Mutating a minibinder against a DUF4469 domain-containing protein

The site on this DUF4469 domain-containing protein posed a mixed chemical problem. Hydrophobic side chains, prolines and exposed backbone lay among arginines and glutamates, so a binder had to cover nonpolar surface while accommodating the polar groups around it.

Target sequence: MAGWDGLRVDLRRLLEESPGALVVFPHPESERSERRFRIELAAWAAEIAAALDAKYGSLVDLQVGAMTFPARQLWVSEQACQLRGDPAESAGLYVESSSPLSVRTGRFAHNDVLVTNRAEHEQVLFSNRSLTSAVTDNSGTVVGLYVGPSNAVRVGFAIEPHQSRPVPVLIGTASVVPDLGYAVPPGQWQLVIALHTENSNMLSSPLPLTITP

Starting design, a helical minibinder of 94 residues: SKVEEMLESVKKIIEVFEEYLPKVEEGKKEKFANKLEEIKILYEKAKKSNDYQARAIIKEIVYIASNSVILYMDEDSKEYNLAAENISKIRKLL

Structure prediction before any mutation:
């Protein structure tokens, strides 16, 4: 049986590495048996839940998919509602899906989109591995984001004049709307992709997105 | 109201963290104090907010208390148990 101190170390690490994936609640003496923590995990963090259960199952109460909506997600929602940028087409950048965009509810996915540079000069898109995006409803209101670990490495996607390039996009379904619960539910949604060059912040036109069960 | 009950439990958590602060090891005392100050600021904001906004702020307070503060306290201390009691009360009201 893994020790109590090992559990606290792993929980601290997970909270730093996977913000928004879990919330930890200590059990008080009045509620305690052998279990020291109640841990609520986002539906997209089921693999983390399985790992914790395998190693510490006798010390924890795990709940997947019924996560209390954290205030951190609310702050991200305010930032997402304030997300701004010029239309990418104004800089000659056009984005289309090369295949249907899809992600399971409560999960994240990397999908490719095709970016065409219609300008007469090279353009370079920067991101931390994949372009970032937001899930929107038909009104353009942000309803979902990726919440999880990020890569600090800056990656450049260079696109020559009049050329097209497939570029990966990170799609997340963590809900930022309290009435939708913890994950954007299955259905037909839209995706808006953020495009960052050295000096510009831009947004794609909305693309169709299917969120599956 | 449920929001008033939750805020009373937040106040007790703050008092308990203030009592515990002198016991924190020297190298970690500043981080603990900074997190406690964050909680205090949010508490005052929640008191001035409508019920919907207050509940959202209280969720963030509980997140900080449970995930950034209490995991660094001695689990055998009275302060740990009192904080855990009040966190549990809030969780059940949310």
């Amino acid at each position: 049986m893994a020790g109590w101190d090992g559990l606290r170390v792993d929980l601290r690490r997970l909270l730093e590495e996977s913000p928004g994936a879990l919330v930890v609640f200590p059990h008080p003496e009045s509620e305690r048996s052998e279990r020291r923590f109640r841990i609520e995990l986002a539906a997209w963090a089921a693999e983390i839940a399985a790992a914790l259960d395998a190693k510490y199952g006798s010390l924890v109460d795990l709940q997947v998919g019924a996560m209390t909506f954290p205030a951190r997600q609310l702050w991200v929602s305010e930032q997402a509602c304030q997300l701004r940028g010029d239309p990418a087409e104004s800089a000659g950048l056009y984005v289309e899906s090369s295949s249907p965009l899809s992600v399971r509810t409560g999960r994240f996915a990397h999908n490719d989109v095709l970016v065409t540079n219609r300008a007469e000069h090279e353009q370079v898109l920067f991101s931390n591995r994949s372009l970032t995006s937001a899930v929107t409803d038909n009104s353009g209101t942000v309803v979902g984001l990726y919440v999880g670990p990020s890569n600090a490495v800056r990656v450049g996607f260079a696109i020559e004049p009049h050329q097209s390039r497939p570029v990966p996009v990170l799609i997340g379904t963590a809900s930022v709307v309290p009435d939708l619960g913890y994950a954007v539910p299955p259905g037909q949604w839209q995706l808006v992709i953020a495009l960052h060059t050295e000096n510009s912040n831009m947004l794609s036109s909305p693309l169709p997105l299917t969120i599956t069960p | 109201s449920k929001v008033e009950e939750m805020l009373e439990s937040v106040k007790k958590i703050i008092e308990v963290f203030e009592e515990y602060l002198p016991k924190v090891e020297e190298g970690k005392k500043e981080k603990f104090a900074n997190k406690l100050e964050e909680i205090k600021i949010l508490y005052e904001k929640a008191k001035k907010s409508n019920d919907y906004q207050a509940r959202a702020i209280i969720k963030e307070i509980v997140y900080i208390a449970s995930n950034s503060v209490i995991l660094y306290m001695d689990e055998d201390s009275k302060e740990y148990n009192l904080a855990a009691e009040n966190i549990s009360k809030i969780r059940k009201l949310l």

Every structure and binding outcome here came from prediction, not measurement. Each step made one mutation in the baseline, the best design up to that point.

Step 1. With tyrosine 52 changed to lysine in helix 3, the binder was predicted to grip the target about as well as the baseline. The tyrosine had rested against target Pro178, whereas the lysine found no lasting partner, and binder Ser66 picked up contact with target Phe25. The ring appeared dispensable, but the mutation was not kept.

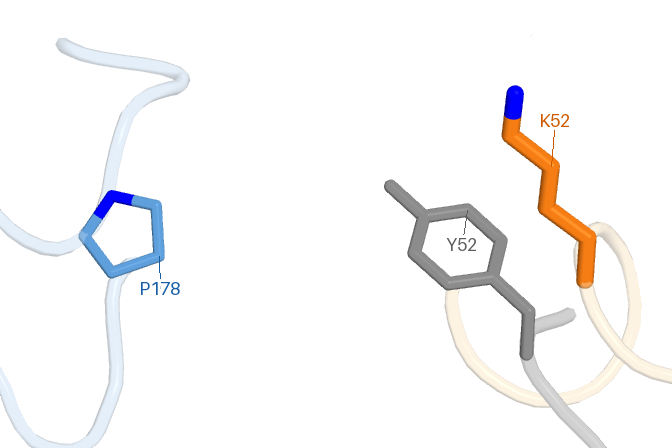
Tyrosine 52 to lysine, with the old side chain in gray, the new one in orange and target Pro178 in blue. In every panel, a dashed line is a polar contact in that particular model; the discussion ignores those that don't recur across predictions.

Step 2. Tyrosine 52 to glycine was tried; modelled binding held roughly steady. Again the contact with target Pro178 disappeared and binder Ser66 met target Phe25. Since even removing the side chain was tolerated, this position probably contributed little. The baseline stayed as it was.

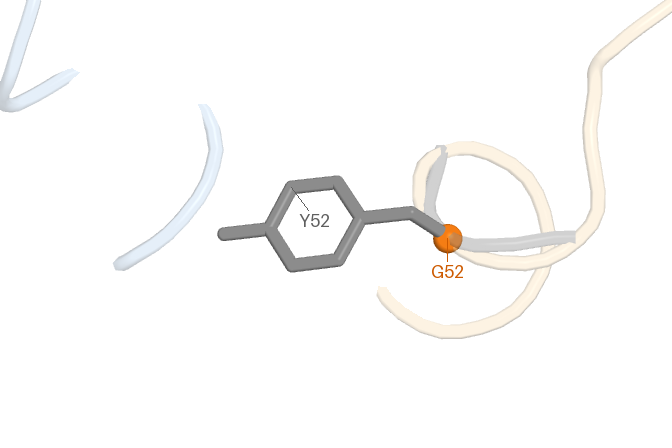
Tyrosine 52 to glycine, with no target residue near enough to be drawn.

Step 3. With leucine 71 to glutamine installed in helix 3, the design was predicted to be an inferior binder. The backbone still hydrogen-bonded to target Arg8 and Arg12, but the packing against Arg12 and Phe37 was gone. A polar amide seemed a poor substitute for leucine's hydrocarbon, even though binder Asn67 gained a hydrogen bond to the backbone of target Leu22. Leucine was retained.

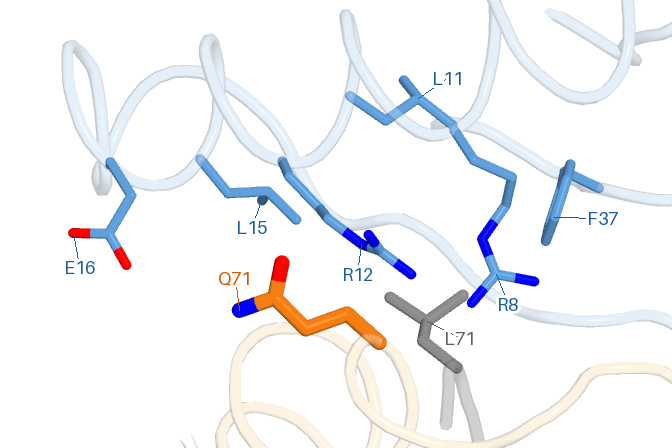
Leucine 71 to glutamine, among target Arg8, Leu11, Arg12, Leu15, Glu16 and Phe37.

Step 4. On changing tyrosine 72 to tryptophan in helix 3, predicted binding stayed about where it was. The tyrosine had lain against target Arg12, while the larger ring only grazed Arg8 and Arg12. Elsewhere, binder Tyr52 and Ala56 gained contact with target Trp75, and Tyr52 bonded to the backbone of target Leu74. Gains and losses may have cancelled, and the mutation was dropped.

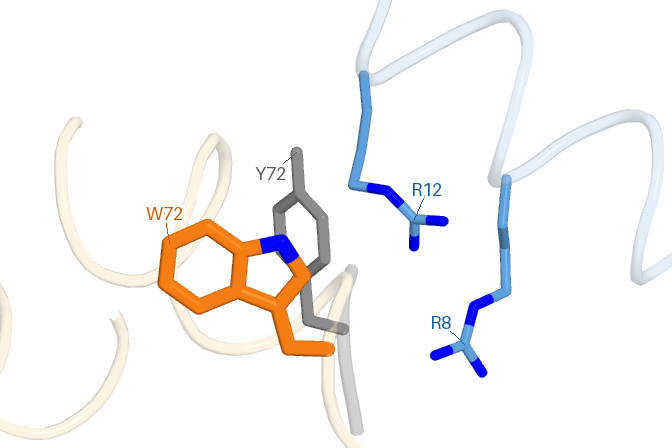
Tyrosine 72 to tryptophan, beside target Arg8 and Arg12.

Step 5. In the serine 88 to arginine variant, the binder's computed hold on the target was weaker. This helix 4 residue stayed against target Pro28 but exchanged its hydrogen bond to Glu31 for bonds to Ser30 and the His27 backbone. The binder shifted, gaining a salt bridge from its Arg91 to target Glu40, while its Tyr80 left target Pro26 and its Leu71 and Asn81 each lost a hydrogen bond. Accommodating the long side chain apparently cost more than it returned, so serine stayed.

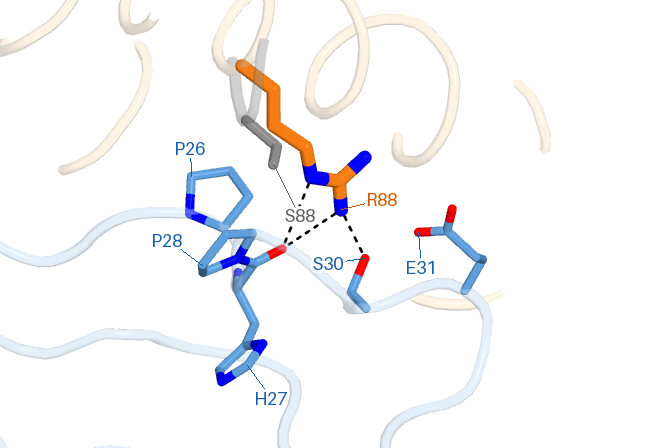
Serine 88 to arginine, with target Pro26, His27, Pro28, Ser30 and Glu31.

Step 6. The next variant carried glutamate 38 to glutamine in helix 2; predicted affinity increased greatly relative to the baseline. The glutamate had made no steady contact, and the glutamine only brushed target Val147 and Gly148, too little to explain the gain directly. The binder did settle differently, however: its Tyr63 packed against target Phe25 and hydrogen-bonded to Glu40, and its Ser66 also reached Phe25. Binder Leu71 gave up target Phe37 and its backbone bonds to Arg8 and Arg12. Removing the charge may have favored this new seating. The variant became the baseline.

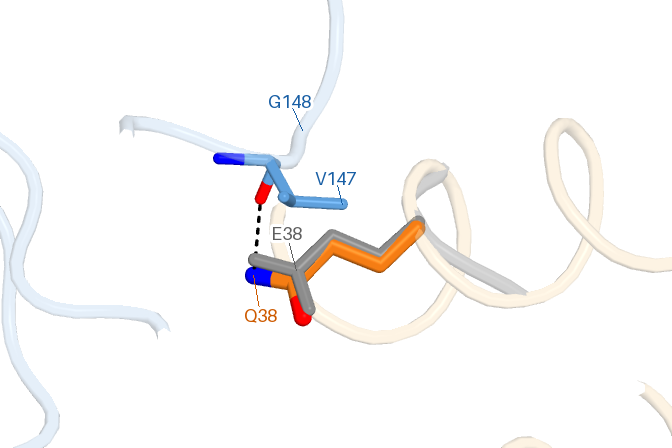
Glutamate 38 to glutamine, near target Val147 and Gly148.

Step 7. With lysine 31 changed to tryptophan in helix 2, the binder was predicted to grip the target less well. The mutation removed a positive charge near target Arg107, which might have helped, but the tryptophan found no stable partner. The pose moved, and although binder Lys59 reached target Phe69, binder Tyr63 and Ser66 lost the contacts gained in step 6. That loss was a plausible cause, and the mutation was discarded.

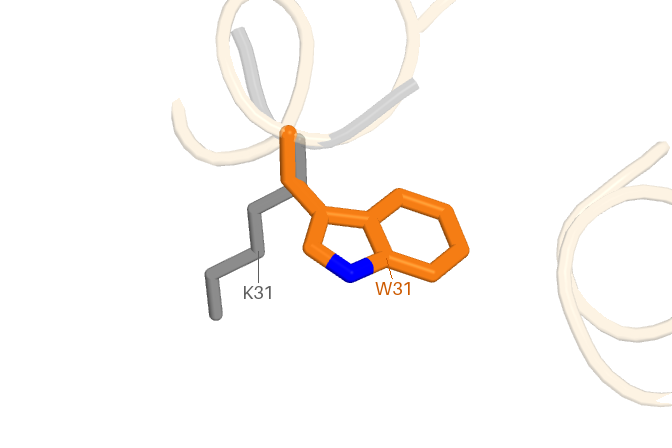
Lysine 31 to tryptophan, with no target residue close enough to appear.

Step 8. Asparagine 67 to histidine was tried in helix 3; modelled binding dropped sharply. The asparagine had hydrogen-bonded to the backbone of both target Leu22 and Val24. Histidine kept the Val24 bond and the packing against Leu15 and Val23, but lost Leu22. As the binder shifted, its Tyr63 left target Phe25 and Glu40, and its Met73 lost a backbone bond to target Arg12. A compact amide, able to donate and accept together, probably matched this strand better than a ring could. Asparagine stayed.

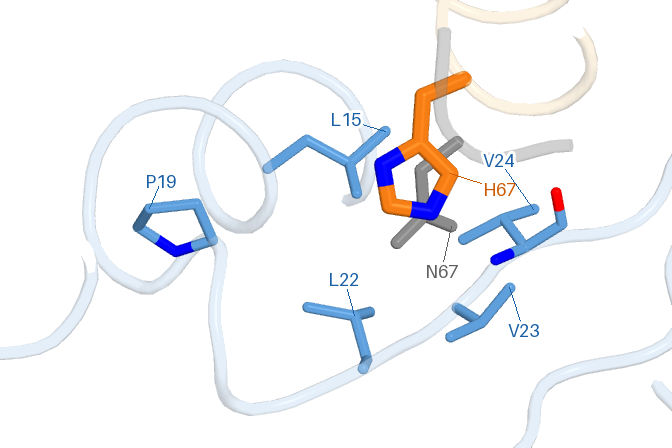
Asparagine 67 to histidine, with target Leu15, Pro19, Leu22, Val23 and Val24.

Step 9. With lysine 45 to leucine installed in helix 2, the design was predicted to be a roughly equivalent binder. A salt bridge to target Glu78 gave way to a glancing contact with Trp75. The bridge seemed worth little, as is common where water competes for the charges. The baseline was unchanged.

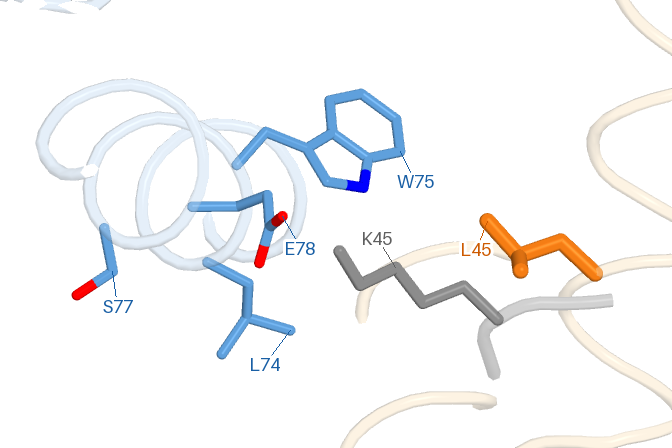
Lysine 45 to leucine, near target Leu74, Trp75, Ser77 and Glu78.

Step 10. On changing lysine 45 to tyrosine, computed binding essentially stayed put. The tyrosine replaced the bridge to target Glu78 with a hydrogen bond to Trp75 and packing against Trp75 and Gly148. Charged, aliphatic and aromatic residues had now fared alike, suggesting a permissive position. Lysine was kept.

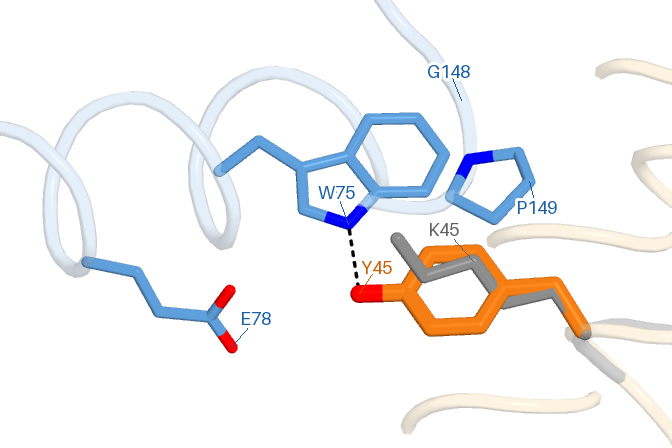
Lysine 45 to tyrosine, with target Trp75, Glu78, Gly148 and Pro149.

Step 11. In the glutamate 37 to asparagine variant, the binder's predicted hold was much weaker. The glutamate, in helix 2, had leaned on target Pro149, and the shorter asparagine made no steady contact. The binder moved, regaining the backbone bonds from its Leu71 to target Arg8 and Arg12, while its Tyr63 lost target Phe25 and Glu40 and its Asn67 lost target Leu22. Glutamate's reach may have braced the baseline pose, and it was retained.

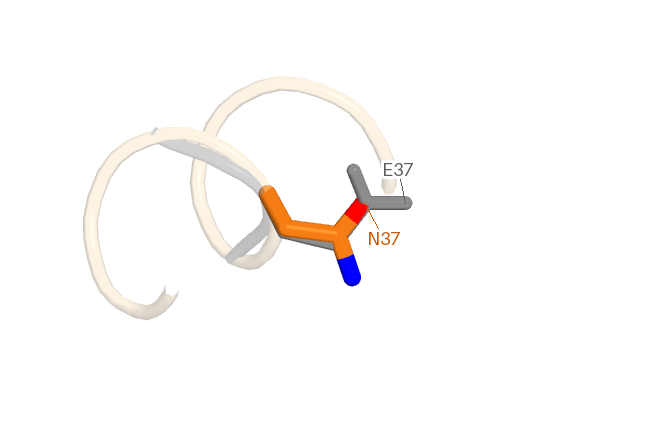
Glutamate 37 to asparagine, with no target residue within drawing distance.

Step 12. The next variant carried serine 66 to glutamate in helix 3; predicted affinity decreased greatly relative to the baseline. The serine had sat against target Phe25. The variant could not be placed reliably on the target, so its contacts were unknown, but a longer, charged side chain would plausibly fit badly against that aromatic ring. The mutation was rejected.

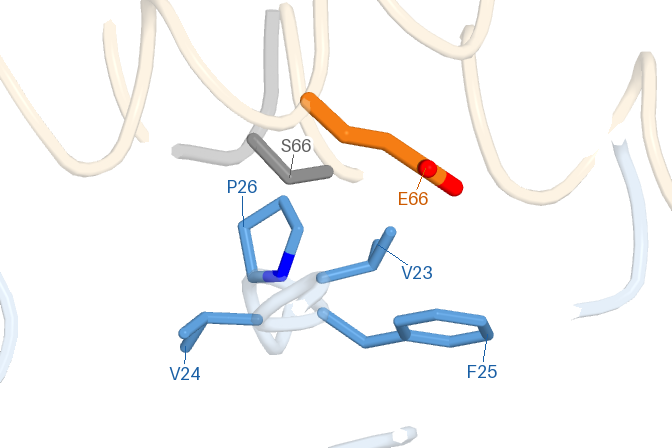
Serine 66 to glutamate, with target Val23, Val24, Phe25 and Pro26.

Step 13. With isoleucine 70 changed to leucine in helix 3, the binder was predicted to grip the target far less well. Isoleucine had touched target Leu15, Val24 and Pro26 and bonded through its backbone to Arg12; leucine kept only Pro26. In the altered pose, binder Tyr63 and Asn67 lost the same partners as in step 11. Because the two side chains are isomers, the position of the branch probably mattered more than hydrophobicity alone. Isoleucine stayed.

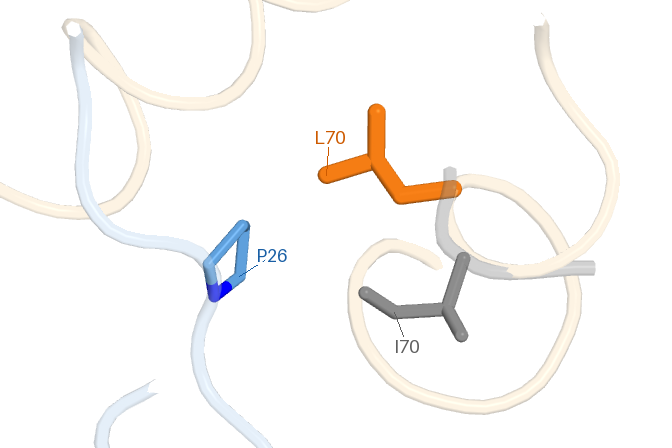
Isoleucine 70 to leucine, beside target Pro26.

Step 14. Arginine 91 to glutamine was tried in helix 4; modelled binding held about level. Glutamine preserved the packing against target Phe25 and removed a positive charge near target Arg38. Any repulsion there was apparently minor, and the mutation was not carried forward.

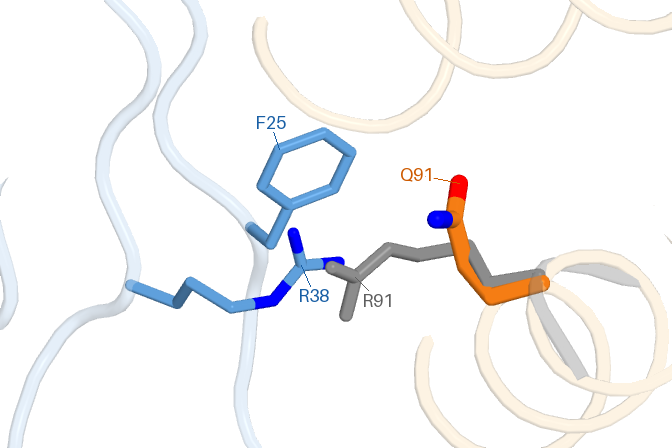
Arginine 91 to glutamine, with target Phe25 and Arg38.

Step 15. With asparagine 81 to lysine installed in helix 4, the design was predicted to be a superior binder. The residue still lay against target Glu29, but a salt bridge replaced the hydrogen bond to its backbone. Binder Glu85 gained bonds to the backbone of target Glu29 and Ser30, and binder Glu75 packed against target Trp4. In exchange, binder Ala84 left target Pro28, and binder Ser88 and Lys92 let go of target Glu31. The charge pair and the rearranged loop contacts probably shared the credit. This variant, which retained Gln38, became the baseline.

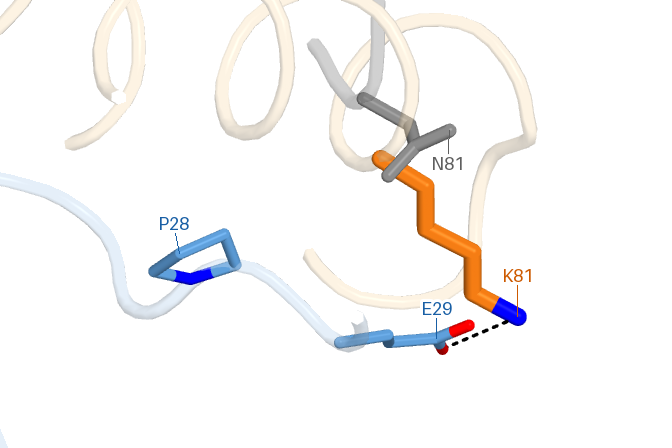
Asparagine 81 to lysine, beside target Pro28 and Glu29.

Step 16. On changing leucine 42 to glutamate in helix 2, predicted binding remained much the same. The leucine had only skimmed target Trp75, and the glutamate had no steady partner. Binder Val62 also lost contact with target Phe25, at no evident cost. Position 42 appeared peripheral, and the baseline stood.

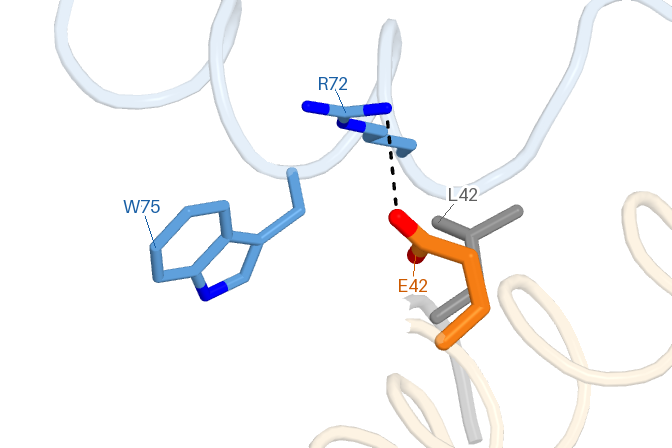
Leucine 42 to glutamate, near target Arg72 and Trp75.

The best design overall came from step 15 and combined glutamate 38 to glutamine with asparagine 81 to lysine. It was predicted to bind far better than the starting design, and its interface was modelled with confidence.

Final sequence: SKVEEMLESVKKIIEVFEEYLPKVEEGKKEKFANKLEQIKILYEKAKKSNDYQARAIIKEIVYIASNSVILYMDEDSKEYKLAAENISKIRKLL

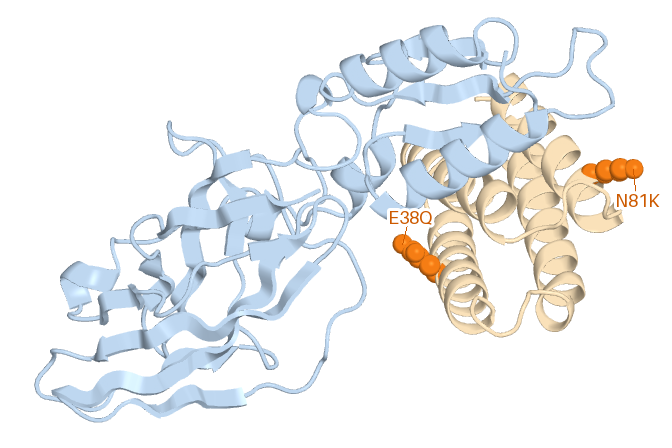
The whole final complex, with the target in pale blue, the binder in pale orange and the mutated side chains, Gln38 and Lys81, as orange spheres.

The predictions favored an interface centered on binder helix 3, fitted against target Leu15 and the stretch from Leu22 to Pro26. They preferred a small residue at binder position 66, an asparagine amide at 67 to pair with the target backbone, isoleucine's branching at 70 and a hydrophobic side chain at 71. Binder Tyr63 was never mutated, so its role was inferred: its contacts with target Phe25 and Glu40 arrived with the largest predicted gain and vanished in several setbacks.

Around that core, the predictions favored neutral glutamine at binder position 38, glutamate at 37 within reach of target Pro149, and lysine at 81 opposite target Glu29. Binder Glu75 paired with target Arg8 and Arg35 in the final model, though its importance went untested. Positions 42, 45, 52, 72 and 91 tolerated the substitutions tried without benefiting from them.

The predictions argued against a long, charged side chain at binder position 66 or 88, tryptophan at 31, a polar replacement at 71, and even modest-looking swaps at 37, 67 and 70. An added contact or a removed repulsion was not enough by itself, and the favored designs kept helix 3 seated with Tyr63 against the target's Phe25 and Glu40.